User: What surface of the target does this antibody Fv cover? The target is an IS3 family transposase from Corynebacterium, possibly just one domain of it.

Target sequence: MQPEQGEPQHKNNEQVIRGFPFWLLKWQKAQAVRLRGENQRQRFLDQLDRHIHDIWQDSDEVYGAPRITAELAEKGIMVNRKTVAKRM

Starting design: VH: QVQLPESGPRLVKPSETLSLTCSVSGESISSSDSRWTWIRQHPGKGLEWIGNIRKTGKTHYSPSLKTRLTISIDTSKNQFYLRLNSATAADTAVYYCARNPKPKLGSSGGSSGLDVWGQGTTVTVSS VL: DIVMTQSPLSLPVTPGEPASISCRSSQSLRFFFGISYLDWYLQKPGQSPQLLIYLASYRASGVPDRFSGSGSGTYFTLKISRVEAEDVGVYYCMQDVQMPYTFGQGTKVEIK

Co-folded model of the target and the binder:
Amino acid sequence: MQPEQGEPQHKNNEQVIRGFPFWLLKWQKAQAVRLRGENQRQRFLDQLDRHIHDIWQDSDEVYGAPRITAELAEKGIMVNRKTVAKRM
Amino acid sequence: QVQLPESGPRLVKPSETLSLTCSVSGESISSSDSRWTWIRQHPGKGLEWIGNIRKTGKTHYSPSLKTRLTISIDTSKNQFYLRLNSATAADTAVYYCARNPKPKLGSSGGSSGLDVWGQGTTVTVSS
Amino acid sequence: DIVMTQSPLSLPVTPGEPASISCRSSQSLRFFFGISYLDWYLQKPGQSPQLLIYLASYRASGVPDRFSGSGSGTYFTLKISRVEAEDVGVYYCMQDVQMPYTFGQGTKVEIK
């Protein structure tokens, strides 16, 4: 049985959006470690990039970090809003 | 195996509407989050992206064609369509439909880009 | 729009030898975590284009490992380690980092 892919569906409250919870960052790091090897971690990050990219394009390239983070959360993908903003 | 045959009239008169159909087989549009894409290739020239559509009806159009372009989708027929109004000789090309798959998190990863293409159909705009 | 420029436009090759095609973009193709949204396609004579490489360096399913892609940002290279007769055709790079998606002019590879 595959280990938990991450924390189950997160609470999408105001505090989660503004101050991304620490456990989610730990979960992302744990996911990278569990994927084993540098190539698998890189593939995971590349696919996450594609998810963010898809959401951004679907918004006619106008969504900012808060909206992209919310859209990812609705798909069960939790990324720190500050991480999204830092890259955007 | 996914296939994307294009169909429609091969000859279109100037000022008329160019209309094409892409029939999707091997995959259901209603269960797919792919962007269903139109590409064309002018004689002796390279490839030009025209636009795409998702099962939700969301479209994106090349700015150079946007004022004349309509892309639509019918999930019940598993088809998507191209309409280009006010055709001119500059619209003469081979028209392709193609699939742009949605990314998937996990071990499969899924491909990106235009991973499946139709065979292409030549449309000539001539009086 | 992002302009994609390929070099060379014509590439005569000898079977068994390596070949290399470059593609430059007028803007960076990197997105969120730095992966570049650059694809390579081959259009063999009389055929539709087929995907070879996506995200600059990932080989599409069924593509032989003699094809490799590299590069990031604004400069990319497609390499064929040992050209075979079946590799002739026109090679295109495409960016899909932002709409409208745009292709290079194509590089015609042919046996000399």
């Amino acid at each position: 049985m595959q280990p938990e892919q991450g924390e189950p569906q997160h609470k999408n409250n105001e505090q989660v959006i503004r101050g991304f919870p620490f456990w989610l960052l730990k979960w992302q790091k744990a996911q990278a470690v569990r994927l084993r090897g540098e190539n698998q971690r890189q593939r995971f990050l590349d696919q996450l990039d594609r998810h963010i990219h898809d959401i951004w394009q679907d918004s006619d390239e106008v969504y900012g970090a808060p909206r992209i983070t919310a859209e990812l959360a609705e798909k069960g993908i939790m990324v720190n809003r500050k991480t999204v903003a830092k890259r955007m | 195996q996914v296939q994307l045959p294009e169909s429609g009239p091969r000859l279109v008169k100037p000022s008329e509407t160019l209309s094409l159909t892409c029939s999707v087989s091997g995959e259901s549009i209603s269960s797919s989050d792919s962007r269903w894409t139109w590409i064309r290739q002018h004689p002796g020239k390279g490839l030009e992206w025209i636009g795409n559509i998702r099962k939700t009806g969301k479209t994106h159009y090349s700015p150079s064609l946007k004022t004349r372009l309509t892309i639509s989708i019918d999930t019940s027929k598993n088809q998507f369509y191209l309409r280009l109004n006010s055709a001119t000789a500059a619209d003469t090309a081979v028209y392709y439909c193609a699939r742009n798959p949605k990314p998937k998190l996990g071990s499969s990863g899924g491909s990106s880009g235009l991973d499946v293409w139709g065979q292409g159909t030549t449309v000539t705009v001539s009086s | 729009d992002i302009v994609m420029t390929q070099s060379p436009l014509s590439l005569p090759v000898t079977p068994g030898e390596p070949a290399s095609i470059s593609c430059r973009s007028s803007q960076s193709l990197r997105f969120f975590f730095g992966i570049s949204y650059l694809d390579w396609y081959l259009q063999k004579p009389g055929q539709s284009p087929q995907l070879l490489i996506y995200l600059a360096s990932y080989r599409a399913s069924g593509v032989p490992d003699r094809f490799s892609g590299s590069g990031s940002g604004t400069y990319f290279t497609l390499k064929i380690s040992r050209v075979e007769a079946e590799d002739v055709g026109v090679y295109y790079c495409m960016q899909d980092v932002q709409m409208p998606y745009t292709f290079g002019q194509g590089t015609k590879v042919e046996i000399k």

Expert: It mainly covers a helical stretch from Arg43 to Asp58, along with loop residues Asp60 and Ile77 and a patch around Met88. The surface mixes acidic, basic and hydrophobic side chains. Every structure and outcome here is computed, with no binding measurements behind it. Numbering is sequential along each chain; antibody residues are marked heavy or light, and the rest belong to the target.

User: Does heavy Arg35→Gly + light Phe31→Leu give the target a stronger partner than the starting design?

Expert: No, an equivalent one is predicted, so the start stands. Heavy position 35, in CDR-H1, gives up salt bridges to Asp54 and Asp58. In CDR-L1, leucine keeps phenylalanine's packing on His53 and Trp56 but loses Asp49 and Ile52. A new salt bridge from heavy Asp33 to Lys75 may partly compensate.

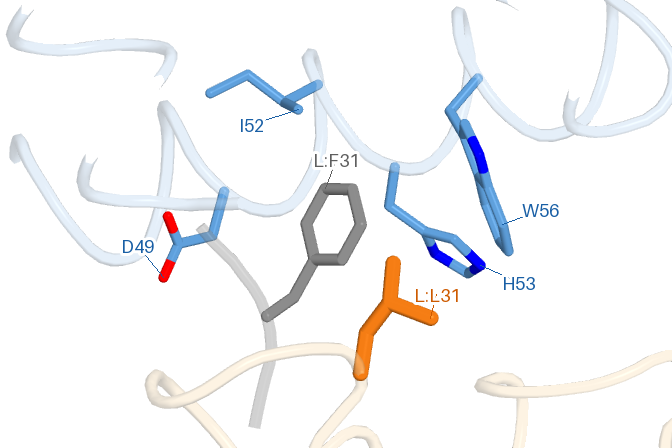
Light Phe31→Leu beside target Asp49, Ile52, His53 and Trp56, with the old side chain gray, the new one orange and target residues blue. Here and below, any dashes link polar atoms that lie close in one sampled model; the description keeps to bonds found in a majority of the models.

User: Assume heavy Gly110→Arg is introduced. Is binding predicted to drop?

Expert: Yes, it's predicted to drop. The backbone of this CDR-H3 glycine hydrogen-bonds to Arg50, whereas arginine finds no stable contact. A long, positive side chain may be awkward so near a target arginine.

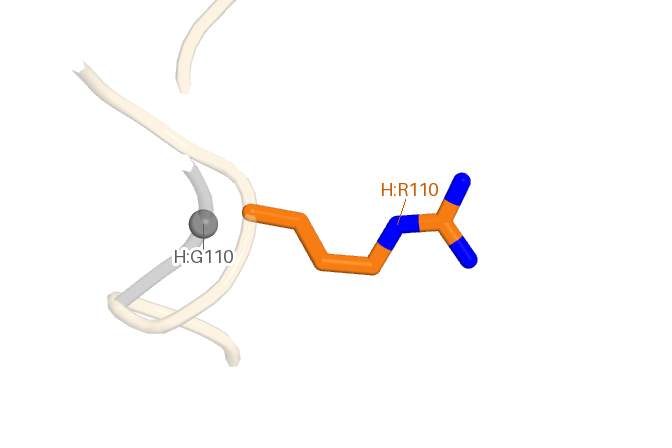
Heavy Gly110→Arg, with no target residue near enough to be drawn.

User: What's heavy Lys58→Tyr + light Tyr37→Lys likely to do to binding?

Expert: It's predicted to diminish it greatly. Heavy Lys58, in CDR-H2, forms a salt bridge with Asp60. Light Tyr37, in CDR-L1, hydrogen-bonds to Asp49 and the Arg50 backbone and rests against both residues and His53. The variant can't be placed reliably on the target, so its contacts are unknown and neither mutation can be singled out.

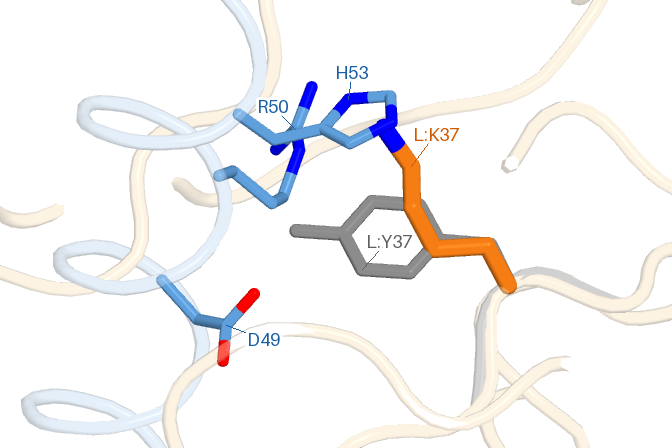
Light Tyr37→Lys with target Asp49, Arg50 and His53, the variant overlaid on the earlier design's pose.

User: Does heavy Lys102→Thr + light Gln98→Lys make a stronger partner than the best design so far?

Expert: Yes, a stronger one is predicted, and both mutations carry forward. In CDR-H3, heavy Lys102 sits close to the like-charged Lys75; threonine instead lies against His51 and hydrogen-bonds to Asp54. Light position 98, in CDR-L3, only grazes the target either way, while light Asp96 gains a salt bridge to Arg50. Trading repulsion for a hydrogen bond is a plausible cause, though the mutations aren't tested separately.

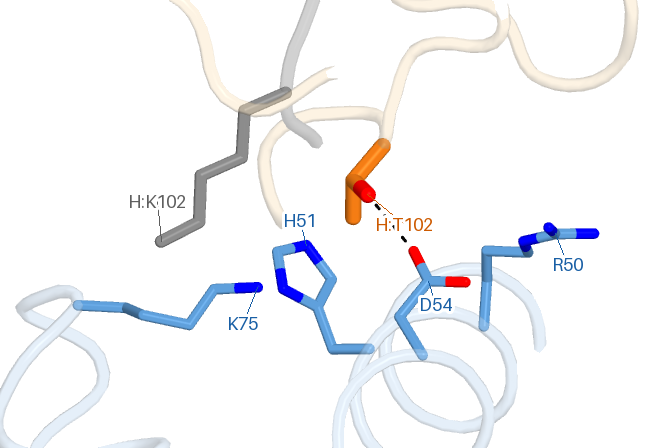
Heavy Lys102→Thr with target Arg50, His51, Asp54 and Lys75.

User: With heavy Leu105→Ala + light Tyr58→Arg, is binding predicted to fall?

Expert: Yes, it's predicted to fall, and neither is kept. Heavy Leu105, in CDR-H3, nestles among Phe44, Gln47, Leu48, His51 and Ile77; alanine touches only Lys75 as the antibody shifts position. Light Tyr58, in CDR-L2, lies against Arg43 and Asp46 and hydrogen-bonds to the latter, while arginine offers just a salt bridge to Asp46. That charge pair apparently can't make up for the lost packing.

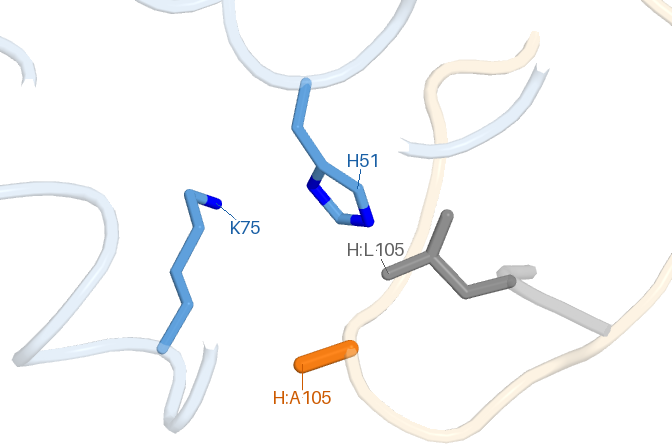
Heavy Leu105→Ala with target His51 and Lys75, the old binder overlaid on the new pose.

User: What's the likely effect of light Val97→Asn + light Lys98→Tyr?

Expert: Likely next to nothing, so the best design so far stays. In CDR-L3, asparagine keeps valine's backbone hydrogen bond to His53 and adds bonds to His53 and Gln57. Tyrosine settles against Trp56, where lysine merely brushes Gln57. Meanwhile light Phe31 and light Phe32 lose contacts with Asp49, which may cancel the gains.

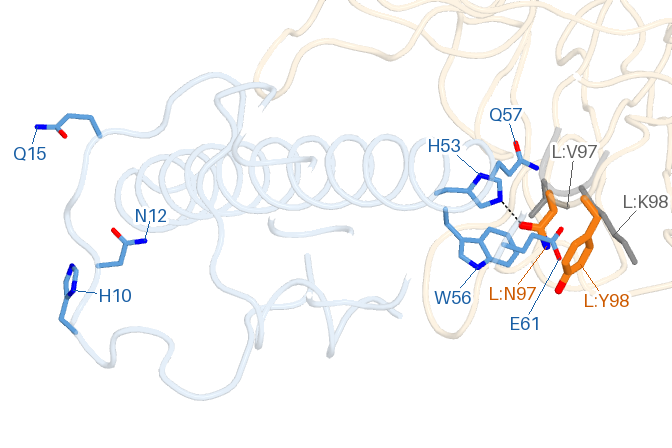
Light Val97→Asn + light Lys98→Tyr with target residues including His53, Trp56, Gln57 and Glu61.

User: Would heavy Ser107→Arg + heavy Gly110→Asn give the target a stronger partner?

Expert: No, an equivalent one in the predictions, and it isn't adopted. Heavy position 107, in CDR-H3, bonds to Gln47 through its backbone, which arginine does as well as serine. Heavy Gly110 only skims Arg43 in this design, and asparagine makes no lasting contact. Glycine therefore doesn't seem essential there, at least in this pairing.

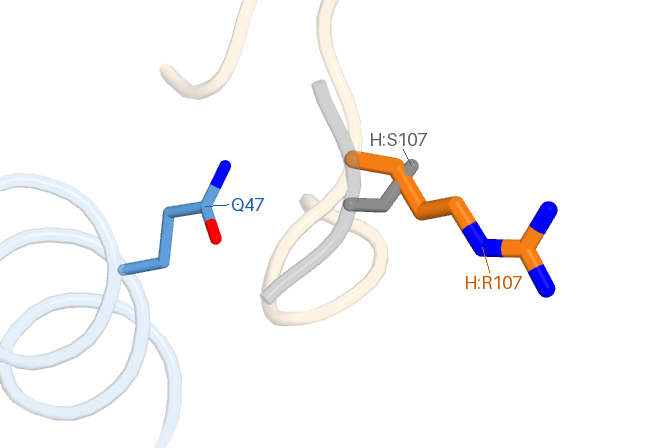
Heavy Ser107→Arg beside target Gln47.

User: Suppose heavy Lys104→Ser is introduced. Is binding predicted to drop?

Expert: No, it's predicted to stay level, and the lysine remains. Both residues hydrogen-bond to Gln47 through the CDR-H3 backbone, which suggests that the side chain contributes little.

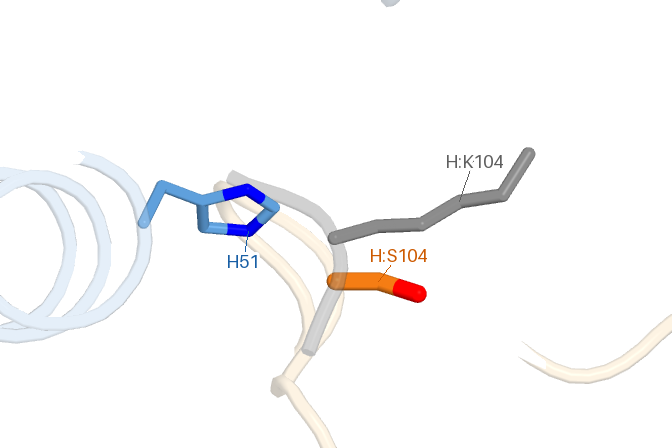
Heavy Lys104→Ser beside target His51.

User: What's light Phe33→Lys + light Ile35→Thr likely to do to binding?

Expert: It's expected to enhance it, making this the best design so far. In CDR-L1, light Phe33 lies against Leu45, Leu48, Asp49 and Ile52, while lysine has no persistent contact. Threonine keeps isoleucine's contact with Asp46 but loses Asp49. Polar residues may suit the surroundings of these aspartates better, but the contacts are mostly losses and don't explain the gain.

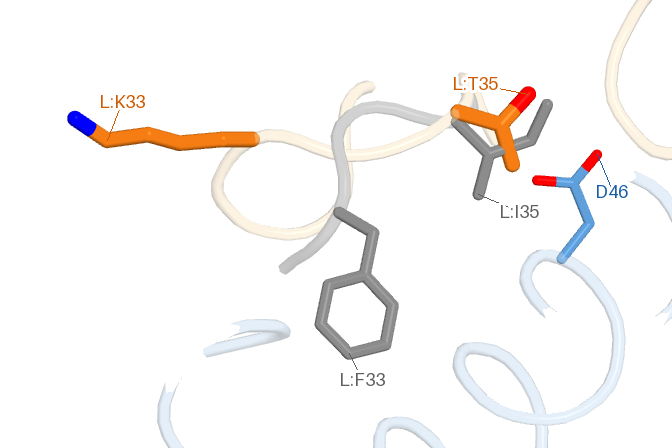
Light Phe33→Lys + light Ile35→Thr with target Asp46, the old binder overlaid on the new pose.

User: Does heavy Ser108→Gly + light Tyr58→Ile make a stronger partner than the best design so far?

Expert: No, a much weaker one is predicted. Heavy position 108, in CDR-H3, just grazes Arg43 before and after. Isoleucine loses the tyrosine's packing on Arg43 and Asp46 and its hydrogen bond, and light Thr35 also slips off Asp46. The tyrosine looks like the larger loss, since isoleucine has neither its reach nor its hydroxyl, though glycine could also loosen the loop.

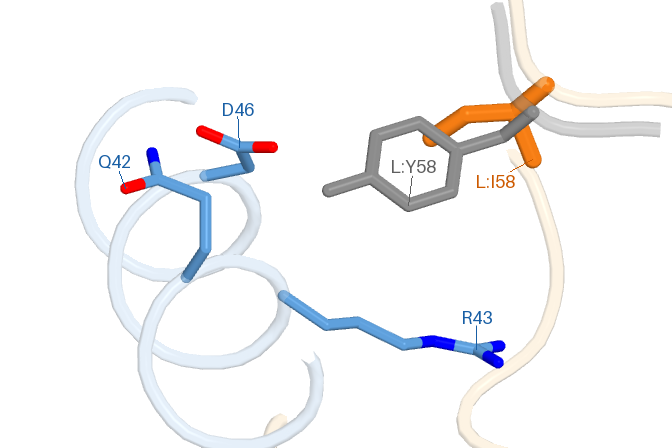
Light Tyr58→Ile with target Gln42, Arg43 and Asp46.

User: Assume heavy Ser108→Asn + light Tyr58→Glu. Is binding predicted to decline?

Expert: Yes, it's predicted to decline, so both are set aside. Asparagine, like serine, scarcely reaches Arg43. Glutamate replaces the tyrosine's packing and hydrogen bond with a negative charge next to Asp46. Positive, hydrophobic and negative replacements all appear in poorer variants, which points to a need for the ring and hydroxyl, although each comes with a second mutation.

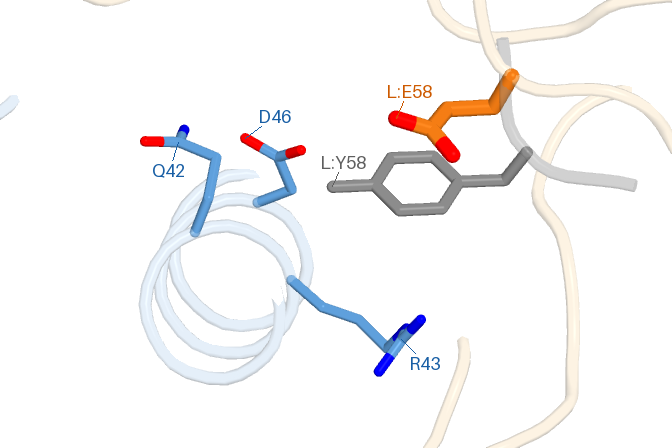
Light Tyr58→Glu with target Gln42, Arg43 and Asp46.

User: What's heavy Leu105→Pro likely to do?

Expert: It's predicted to enhance binding, and it joins the best design so far. Proline keeps leucine's contacts with Phe44, Gln47, Leu48 and Ile77, giving up only His51. Heavy Arg35 and heavy Thr102 also come to rest against Asp54. Proline's ring restricts the backbone, so it may hold CDR-H3 in a useful shape while still filling this largely hydrophobic patch.

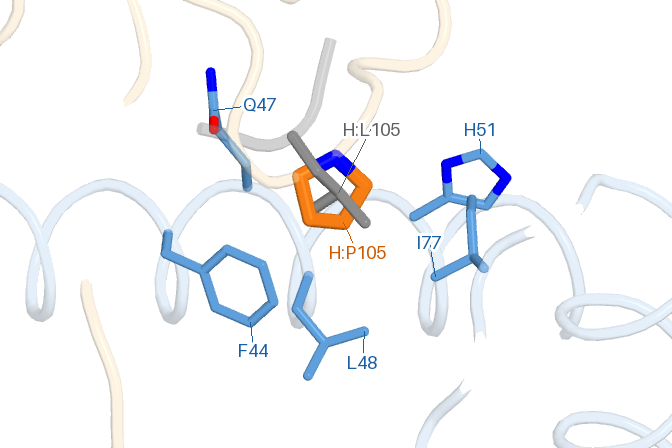
Heavy Leu105→Pro among target Phe44, Gln47, Leu48, His51 and Ile77.

User: Does light Tyr37→Lys on its own give the target a stronger partner?

Expert: No, a weaker one is predicted, so tyrosine stays. Lysine still lies against Arg50 and His53, and gains a hydrogen bond to His53 and a salt bridge to Asp54. However, it loses the bond to the Asp49 backbone and brings a positive charge near Arg50, while light Asp96 loses some of its hold on that arginine. A neutral ring seems better suited to this spot.

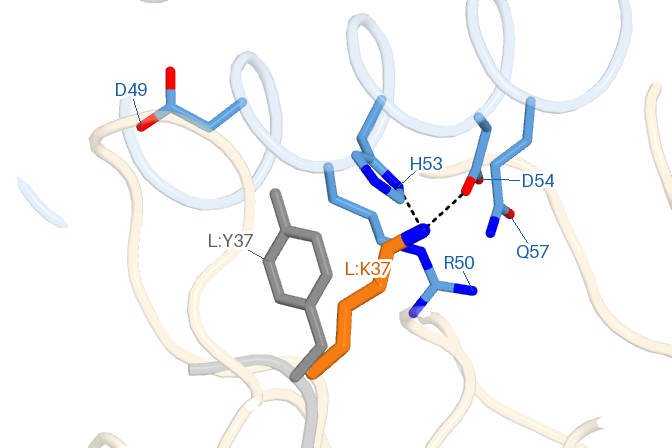
Light Tyr37→Lys with target Asp49, Arg50, His53, Asp54 and Gln57.

User: If light Thr35→Asn is introduced, is binding predicted to drop?

Expert: No, it's predicted to hold steady, and threonine is retained. Asparagine touches Asp46 as threonine does and adds a hydrogen bond, but light Leu55 loses its own contact with Asp46. Either small polar residue seems acceptable.

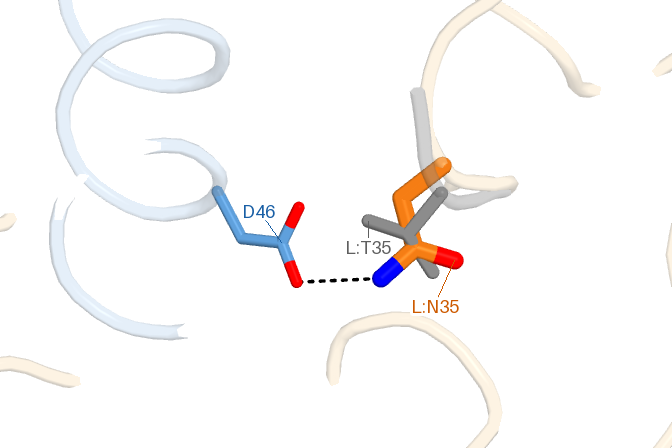
Light Thr35→Asn beside target Asp46.

User: What's heavy Pro105→Val + heavy Ser107→Asn likely to do to binding?

Expert: It's expected to diminish it sharply. Valine keeps Phe44 and Gln47 and picks up His51, but loses proline's contacts with Leu48 and Ile77. Asparagine preserves serine's backbone bond to Gln47. Poorer filling of the hydrophobic patch is the more plausible cause, though the pair isn't separated.

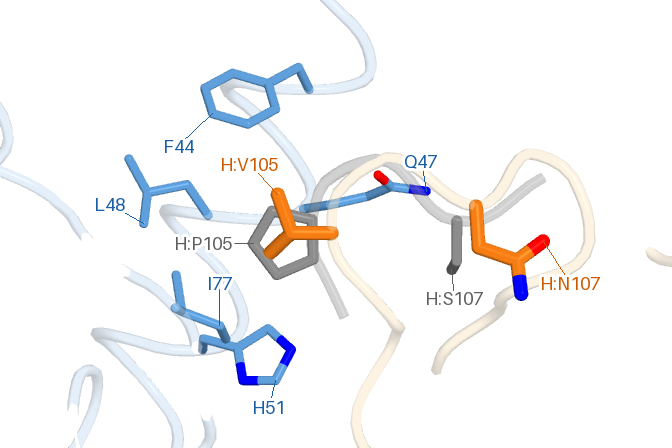
Heavy Pro105→Val + heavy Ser107→Asn with target Phe44, Gln47, Leu48, His51 and Ile77.

User: Does heavy Thr102→Ser make a stronger partner than the best design so far?

Expert: No, an equivalent one is expected, so nothing changes. Serine, like threonine, sits against His51 and Asp54 and hydrogen-bonds to Asp54. The shared hydroxyl probably matters more than threonine's methyl group.

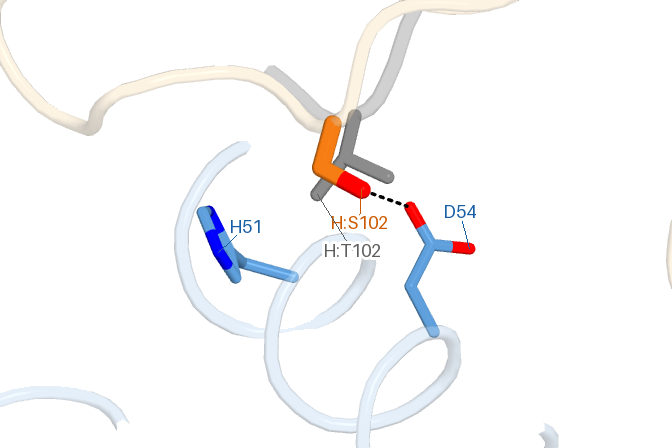
Heavy Thr102→Ser with target His51 and Asp54.

User: Assume heavy Ser112→Tyr is introduced. Is binding predicted to fall?

Expert: Yes, it's predicted to fall steeply. This CDR-H3 serine rests against Arg50, and tyrosine reaches Gln47 as well. Yet heavy Thr102 loses its packing on His51, and heavy Arg35 its packing on Asp54. The bulky ring may push neighbouring residues out of place.

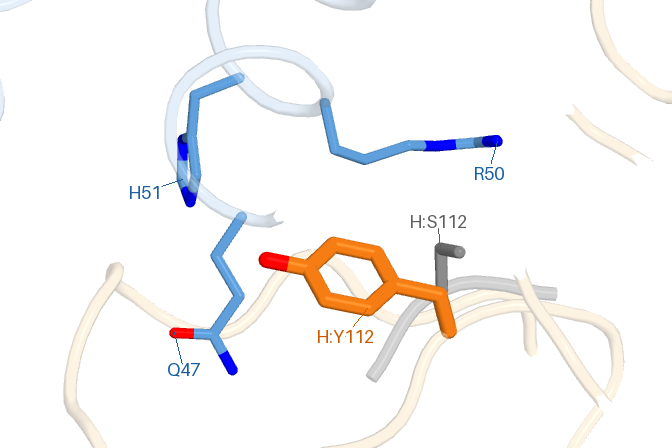
Heavy Ser112→Tyr with target Gln47, Arg50 and His51.

User: What's the likely effect of heavy Pro105→Ala + light Phe32→Met?

Expert: Binding is predicted to weaken, so neither is kept. Alanine retains Phe44, Gln47 and Leu48 but falls short of Ile77. In CDR-L1, methionine adds Asp49 and Arg87 to phenylalanine's contact with Met88, while light Leu55 comes away from Asp46 and Arg50. Either mutation could be responsible, though every poorer variant at heavy position 105 loses Ile77.

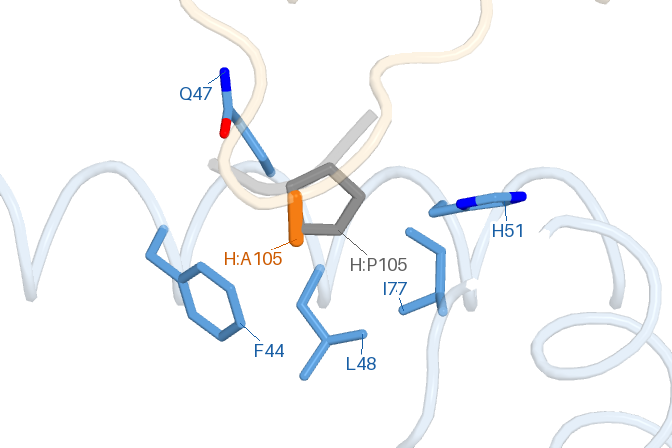
Heavy Pro105→Ala with target Phe44, Gln47, Leu48, His51 and Ile77.

User: Which design is best overall?

Expert: The one carrying heavy Lys102→Thr + heavy Leu105→Pro + light Phe33→Lys + light Ile35→Thr + light Gln98→Lys. It is predicted to bind far better than the start, and its interface is modelled with confidence.

Final design: VH: QVQLPESGPRLVKPSETLSLTCSVSGESISSSDSRWTWIRQHPGKGLEWIGNIRKTGKTHYSPSLKTRLTISIDTSKNQFYLRLNSATAADTAVYYCARNPTPKPGSSGGSSGLDVWGQGTTVTVSS VL: DIVMTQSPLSLPVTPGEPASISCRSSQSLRFFKGTSYLDWYLQKPGQSPQLLIYLASYRASGVPDRFSGSGSGTYFTLKISRVEAEDVGVYYCMQDVKMPYTFGQGTKVEIK

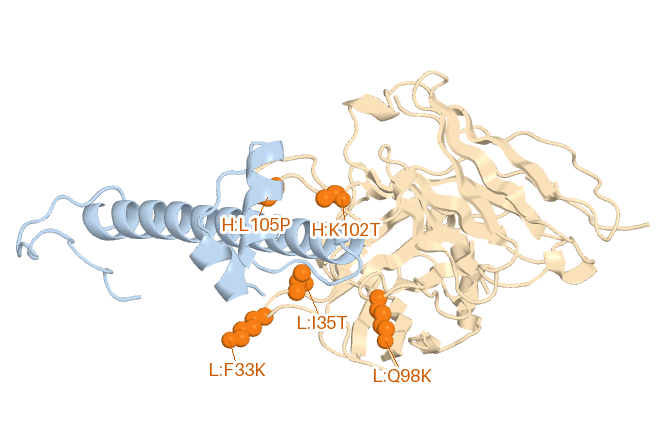
The whole final complex, with the target pale blue, the binder pale orange and side chains that differ from the start as orange spheres.

User: What does this target want from a binder?

Expert: The predictions favor a CDR-H3 fitted closely to the helix. Heavy position 105 does best with proline, covering Phe44, Gln47, Leu48 and Ile77. Heavy position 102 suits a small hydroxyl residue that bonds to Asp54, and heavy position 112 does better with serine than with a bulky ring. Heavy positions 104 and 107 make backbone contacts and appear more tolerant.

On the light chain, they favor tyrosine at position 37, against Arg50 and His53, and at position 58, against Arg43 and Asp46. Lysine at light position 33 together with a small polar residue at light position 35 is preferred to the original hydrophobic pair. Salt bridges complete the modelled interface: heavy Asp33 to Lys75, heavy Arg54 to Asp58, heavy Lys58 to Asp60 and light Asp96 to Arg50. Heavy Arg35 also pairs with Asp54 and Asp58, though one variant holds level without it.

The predictions argue against positive side chains at heavy positions 102 and 110 or light position 37, an acid beside Asp46, losing the contact with Ile77, and trading a well-seated tyrosine for a salt bridge.